# A minibinder against a bifunctional nuclease family protein

A phenylalanine on one of the target's strands is the landmark of this site, offering a binder both an aromatic ring and a backbone edge. The target is a bifunctional nuclease family protein from a Pseudomonadota bacterium, possibly just one domain of it. No binder here was made or assayed; all structures and outcomes were computed.

Target sequence: MNDYIEVKVLTLLFDNVNQTPVLLLKEKEGSRILPIWIGIFEAQSILMALKGIMLHRPLTHDLCLDIINSFGGKLINVNISKLDKGTFYAELILTHKRNKIVIDARPSDSIALALRYSVPIFVNSTVLDIASIPDDQHLDEKQWEDILKNIPDEAFGKYSM

Starting binder, 63 residues: QSEEELEEPKGMFMMFFALQFGLTLEEAISVAKKVLEKLPDERNMDVIVDELEEEIEEVRRRR

This is the structural model for those sequences.
Amino acid sequence: MNDYIEVKVLTLLFDNVNQTPVLLLKEKEGSRILPIWIGIFEAQSILMALKGIMLHRPLTHDLCLDIINSFGGKLINVNISKLDKGTFYAELILTHKRNKIVIDARPSDSIALALRYSVPIFVNSTVLDIASIPDDQHLDEKQWEDILKNIPDEAFGKYSM
Amino acid sequence: QSEEELEEPKGMFMMFFALQFGLTLEEAISVAKKVLEKLPDERNMDVIVDELEEEIEEVRRRR
């Protein structure tokens, strides 16, 4: 099934057990949350985009955007397309001269670029079915930590940075 | 105590974040220590970044 569900970045939490950031993606029109473990530099890039922070030197993701634009490409959206053997896979969906281009990318890079371009982030419904957690009760950070530490590493892409 | 936390990845995130704003290593260490003292149990990175920005701005004003 290739149904894609739009999500937004809810927040990033620091997972003290694994000593790494966790990116929380929440359904825009639903209650499921997809946790994705990422690296500290990728978290920095995402946080800077979320907060509108601009440095006098471009980050790698800012440079990527400039390169794509300079060649006449446009990012249309990004997809978190599958979870395979504990690794999340993502795609950049671009157009160039009316041609669709699909580029494999890490989820962290895809989201960093999507935020900079202000384009939608989608998740394959099969990935949400496997790896999401419900947010029906507005869980706080401690509750999220307890939930996250009970999830086996191989079931989620904790090392797919 | 805060020295040990500074060596953990969360403390390293704070130092690296501060360095992106052109702070010296000594300044970045000072900022990270202050944020760790103010927010010792905080895990929400958006909140941590808000505090980092405040401390970084204080350092930049002294220049």

That phenylalanine, target F14, lay between binder P9, K10 and M45. The binder's second helix ran along a largely nonpolar target surface from I40 to L55. Its loop around R43 and N44 followed the target strand from T11 to F14, and its fourth helix passed target K51. Each candidate was built on the best design so far and compared with it.

## The two contact helices

The predicted effect of D46V on binding was favorable. Binder D46, in the fourth helix, had formed a salt bridge with target K51. Valine only grazed that lysine and target T11, L12, L47 and L50, while binder E53 picked up a salt bridge to K51. These mostly nonpolar surroundings probably suited valine better than a carboxylate, which is costly to shield from water. V46 was carried forward.

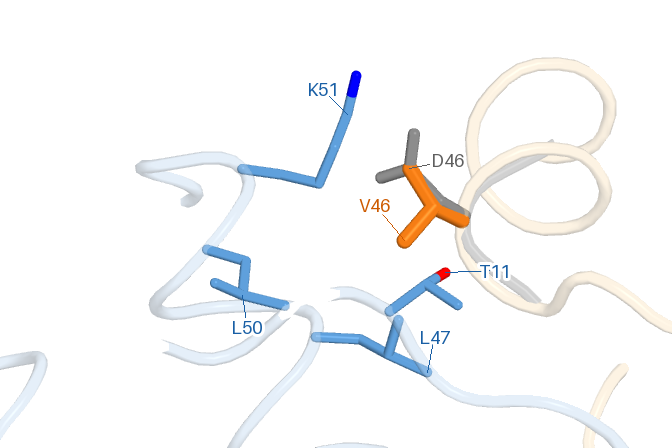
D46V beside target T11, L47, L50 and K51, with the old side chain gray, the new one orange and target residues blue. Only one of the repeated predictions is pictured each time, with dashes for its possible hydrogen bonds; only those that persist from model to model count as bonds in the text.

Following E8A + P9L + E53A, predicted binding was greatly reduced. Leucine at binder position 9 kept target F14 but lost Q19, and A53 gave up target K51 and I53. Loop residue A8 merely brushed target I40. The binder shifted as a whole, pulling its F13 off target Q44 and L47, and no single replacement could be blamed.

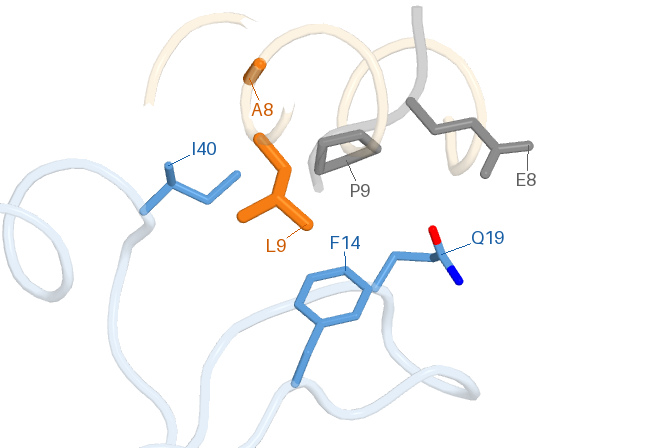
P9L and E8A with target F14, Q19 and I40.

With F16H + F17L + D41E in place, the binder was expected to bind less well. In the second helix, H16 retained target F41 but lost I40, while L17 reached target Q44 and L55 as well as M48. Binder position 41 stayed clear of the target. Losing nonpolar aromatic surface may have cost more than the leucine's new contacts returned.

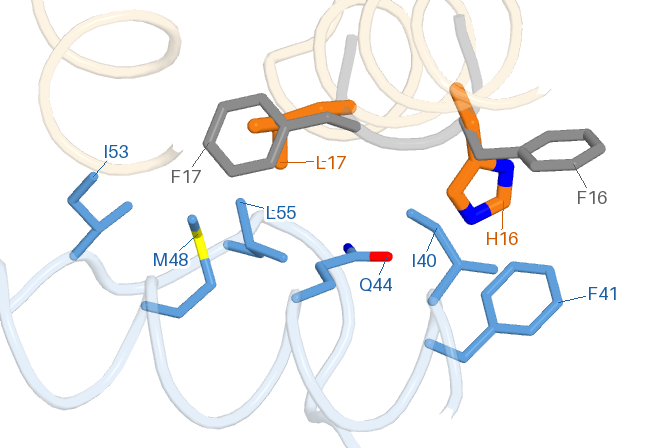
F17L and F16H with target I40, F41, Q44, M48 and L55.

## The loop and the edge of the nonpolar patch

The computed effect of Q20E + R43Y was detrimental. Binder Q20 had rested against target M48 and L55, which glutamate hardly reached. In the loop, Y43 kept the backbone hydrogen bond to target F14 but lost arginine's salt bridge to E145. Either that loss or a new charge beside nonpolar residues could have been responsible.

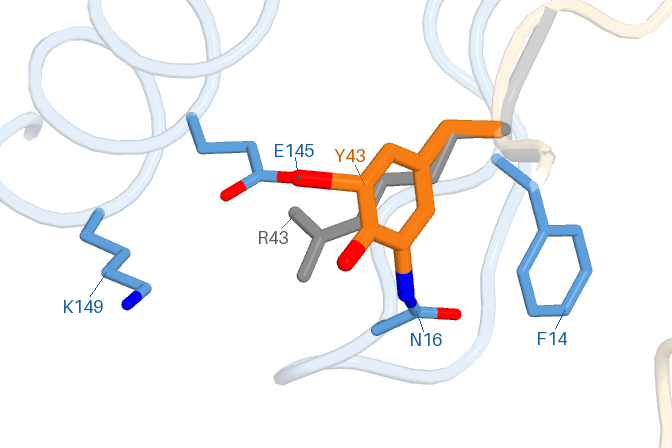
R43Y with target F14, N16 and E145.

Following Q20A, predicted binding was essentially unaltered, and the candidate was not kept. Alanine only skimmed target M48 and L55, so the glutamine's contacts there apparently contributed little.

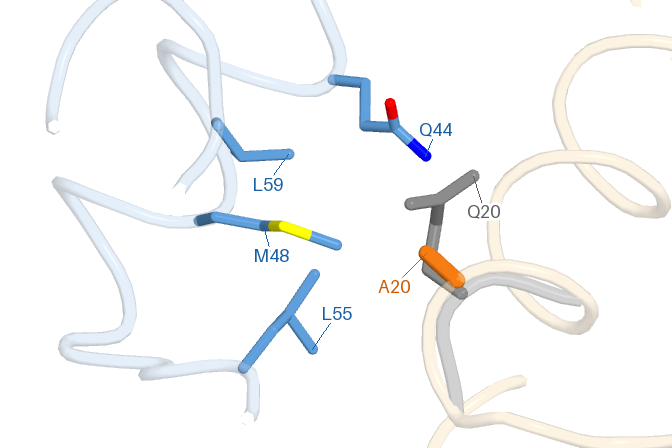
Q20A with target Q44, M48 and L55.

Carrying F13W + F21H, the binder was modelled as binding worse. W13 added contact with target I40 and a hydrogen bond to Q44, but H21 lost target I53, and binder P9 came away from target F14. The larger ring may have displaced the second helix, or histidine may have been too polar for the I53 and L55 surface.

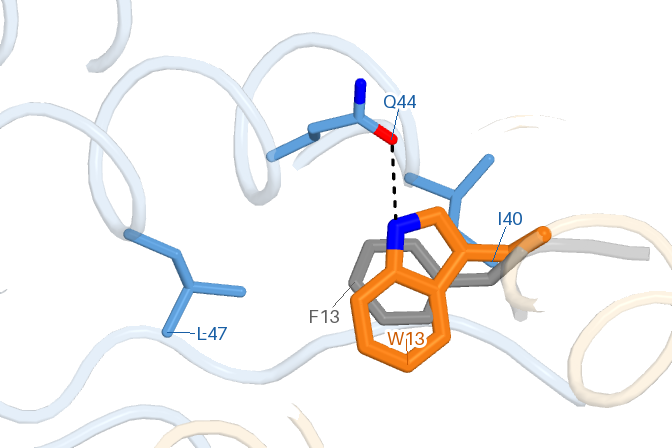
F13W with target I40, Q44 and L47.

The predicted effect of F17M + N44S was strongly detrimental. M17 still met target M48 and added Q44. Binder N44 had hydrogen-bonded to target T11 and leaned on L13; the shorter serine gave these up and bonded to target E141. Binder F21 also lost target L55, so both the loop and the helix appeared less well seated.

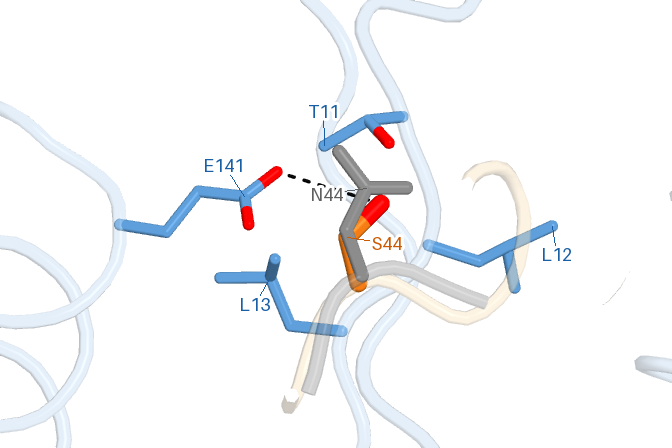
N44S with target T11, L13 and E141.

## Around target F14

Following K10D, computed binding was reduced. Both side chains touched target F14 from the second helix, so the contacts did not explain the result. Lysine's long aliphatic stem and positive tip may simply make a better neighbor for an aromatic ring than a short carboxylate does.

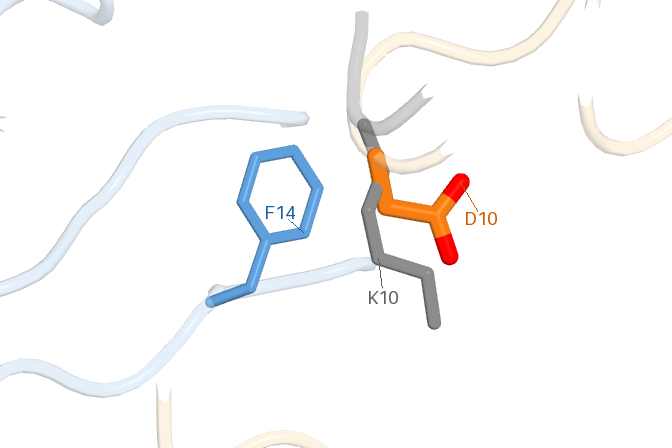
K10D beside target F14.

With R43F + E53Q, the binder was expected to bind about as well as before. F43 preserved the backbone bond to target F14 and lay against L13, F14, E141 and E145, while Q53 stayed on target I53. The salt bridges to target E145 and K51 disappeared, suggesting that they were dispensable or that the ring's packing compensated. The candidate was not retained.

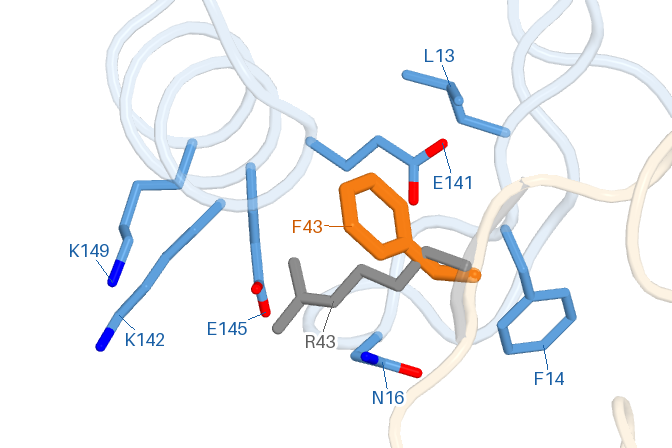
R43F with target L13, F14, E141 and E145.

The modelled effect of P9V was neutral, and proline stayed. Valine held on to target F14 and exchanged Q19 for I40, while binder L6 and F13 also came against F14. A compact nonpolar side chain seemed sufficient at this end of the helix.

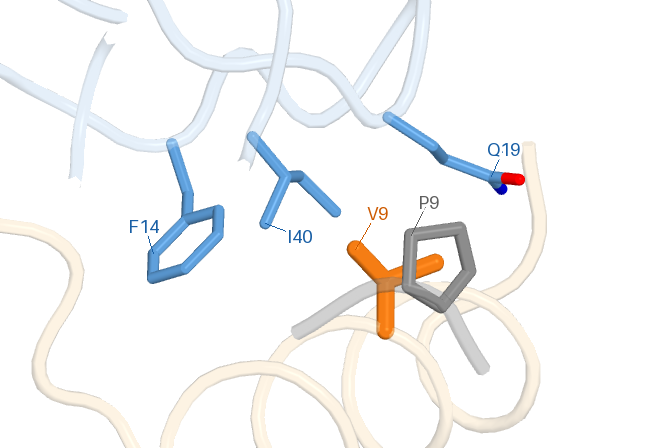
P9V with target F14, Q19 and I40.

## The aromatic face and its neighboring loop

Following F13Y + F21A + E42V, predicted binding fell sharply. Y13 reached target I40 but lost L47, and A21 was too short to cover target I53 and L55. V42 removed a negative charge near target E141, which did not rescue the candidate. Thinner coverage of the nonpolar surface was a likely cause, though the replacements could not be separated.

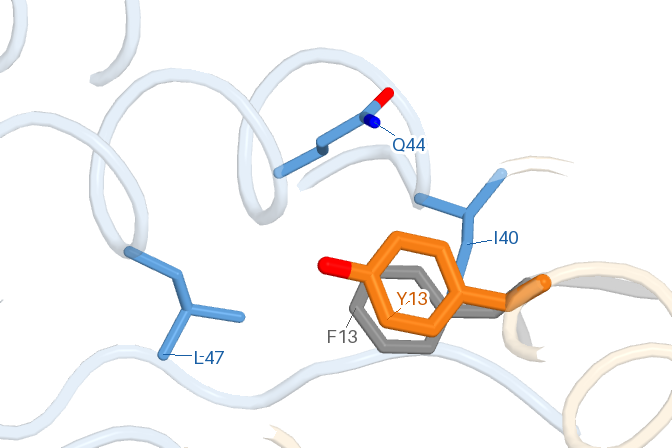
F13Y with target I40, Q44 and L47.

With F17W + R43N in place, the binder was predicted to bind better. Binder F17 had rested only on target M48, whereas tryptophan spread across Q44, L47, M48 and I53. N43 kept the backbone bond to target F14 and traded the salt bridge for hydrogen bonds to N16 and E145, with a backbone-mediated bond to E141. Binder E53 let go of target K51 and I53. Broader packing and the new polar network may each have helped, and both replacements were carried forward.

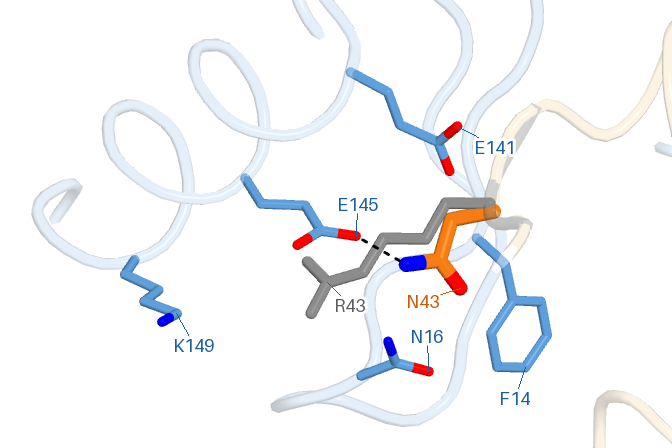
R43N with target F14, N16, E141 and E145.

The computed effect of W17E + D50M was severely detrimental. E17 hydrogen-bonded to target Q44 but abandoned L47, M48 and I53. In the fourth helix, M50 lost the aspartate's salt bridge to target K51. Exchanging a broad ring for a charge on a greasy patch was probably costly, and the lost ion pair may have compounded it.

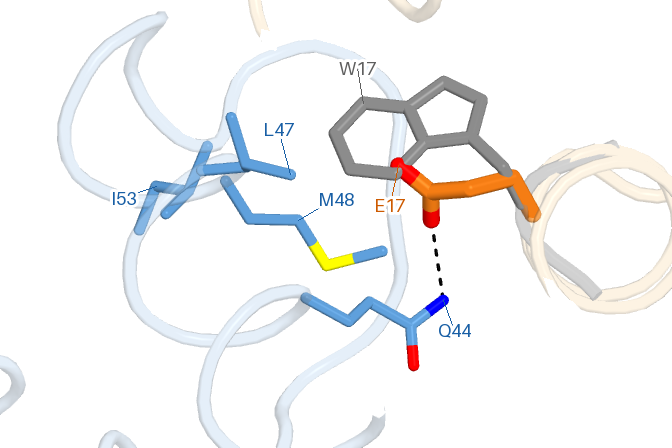
W17E with target Q44, L47, M48 and I53.

Following P9L + F13L + E42P, predicted binding was much reduced. Binder F13 had spanned target I40, Q44 and L47; L13 touched F14 instead. L9 traded target Q19 for I40, and P42 made no lasting contact. Binder F16 and F21 also slipped off target F41 and L55, suggesting that the whole aromatic face had been disturbed.

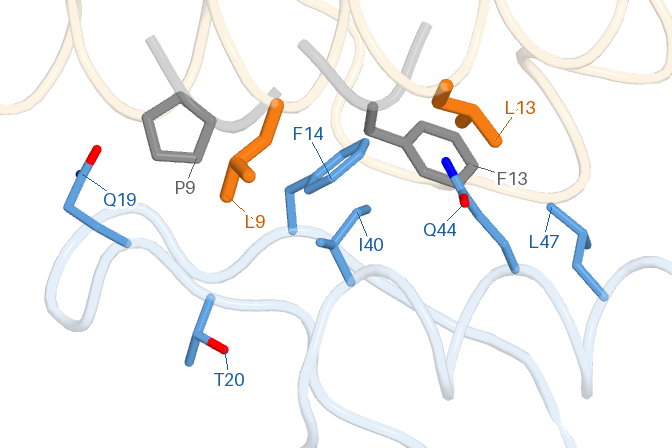
P9L and F13L with target F14, Q19, I40, Q44 and L47.

Bearing F16V + D41Y + N44M, the binder was expected to bind far worse. V16 scarcely reached target F41, and binder position 41 remained peripheral. M44 lay against target T11, L13 and E141 but lost the hydrogen bond to T11. Like serine earlier, it gave up that bond in a candidate that fared badly, although neither replacement was tried alone.

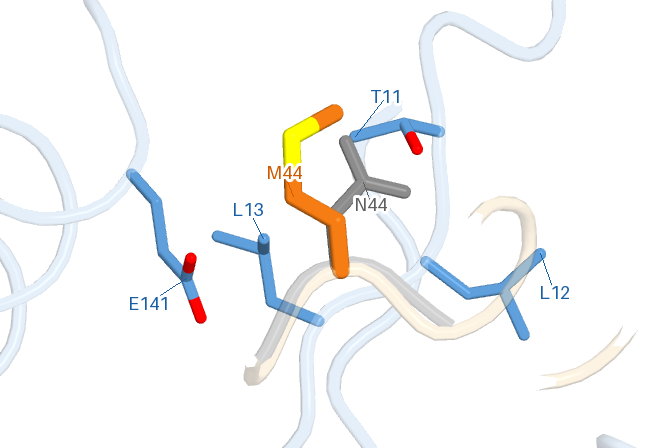
N44M with target T11, L13 and E141.

The predicted effect of E8W + N43D + E53D was strongly unfavorable. W8 found no steady partner, and D53 formed a salt bridge with target K51. D43 retained the bonds to target F14 and N16 but lost the one to E145 and placed a negative charge near both E141 and E145. Repulsion from that acidic pair was the most plausible explanation.

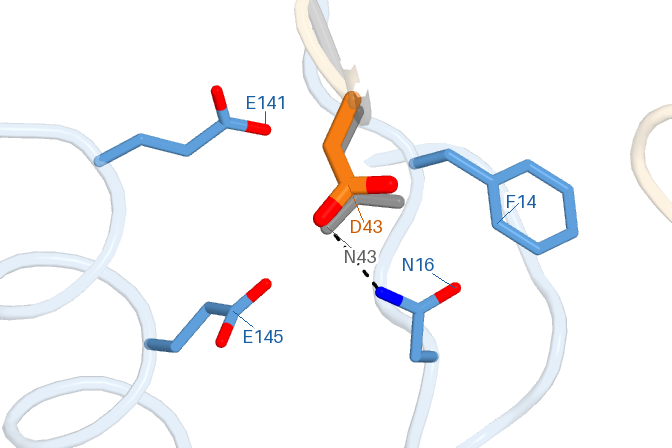
N43D with target F14, N16, E141 and E145.

Following P9I + W17F, modelled binding was reduced. I9 touched target F14 and Q19 just as proline had, while F17 drew back to M48 alone, leaving Q44, L47 and I53. This pointed to the value of tryptophan's wider ring, though a cost from isoleucine could not be excluded.

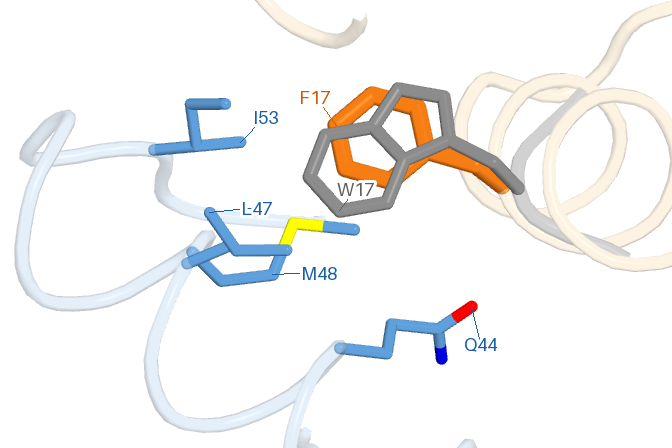
W17F with target Q44, L47, M48 and I53.

## The helix margin and the target strand

With Q20Y, the binder was predicted to bind less well. Tyrosine kept target M48 and L55 and added L59, so the contacts did not account for the decline. Since alanine had been tolerated, this position may have little to gain from packing and limited room for a rigid ring.

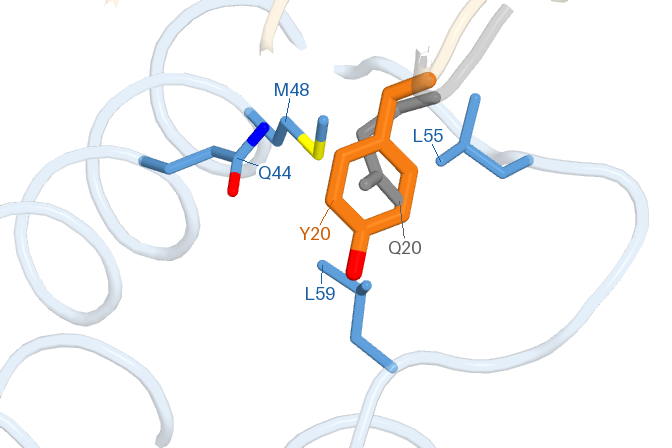
Q20Y with target M48, L55 and L59.

The computed effect of L19Q + M45L + E54I was favorable. Binder positions 19 and 54 had no persistent target contact before or after. L45, in the fourth helix, kept methionine's backbone bond to target L12 and its pocket of L12, L13, F14, P21 and L47. Binder F13 gained a backbone hydrogen bond to target Q44. These small differences left the gain largely unexplained; a less flexible pocket residue or effects within the binder might have contributed. All three replacements were kept.

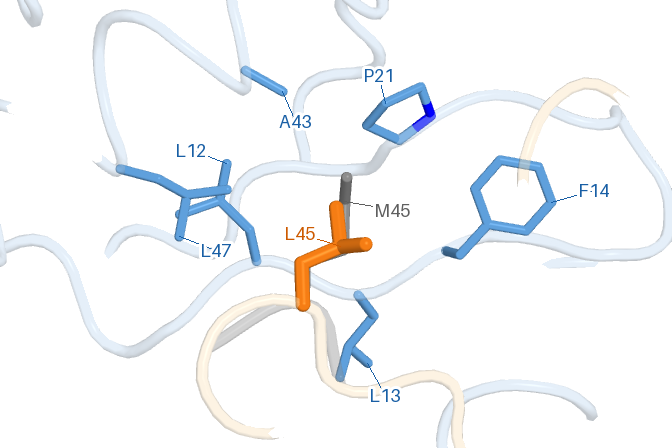
M45L with target L12, L13, F14, P21 and L47.

## The complete interface

That candidate was the best overall, differing from the start by F17W + L19Q + R43N + M45L + D46V + E54I. Its predicted binding was far better than the starting design's, and its interface was modelled with confidence.

Final binder: QSEEELEEPKGMFMMFWAQQFGLTLEEAISVAKKVLEKLPDENNLVVIVDELEIEIEEVRRRR

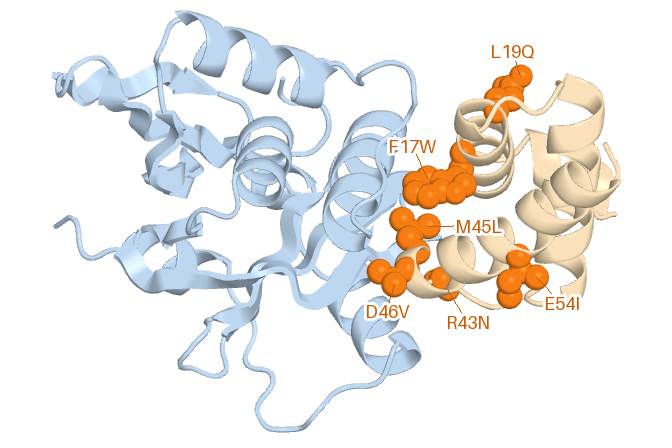
The final complex, with the target pale blue, the binder pale orange and side chains that differ from the start as orange spheres.

The predictions favored an aromatic face on the binder's second helix: F13 over target I40, Q44 and L47, F16 against target F41, tryptophan at 17 across target L47, M48 and I53, and F21 on target I53 and L55. Candidates that shrank these rings or made them more polar fared worse, though always alongside other replacements. Beside target F14, proline or valine served at binder position 9, and lysine was preferred to aspartate at 10.

Along the target strand, they favored backbone hydrogen bonds from binder positions 43 and 45 to target F14 and L12. The best arrangement had a neutral asparagine at 43, N44 bonded to target T11, and leucine filling the nonpolar pocket at 45. Valine was preferred to aspartate at 46, while binder D50 remained to pair with target K51.

The features to avoid, by these predictions, were acidic side chains facing the nonpolar patch or target E141 and E145, and a bulky ring at binder position 20, where extra contact came with weaker computed binding.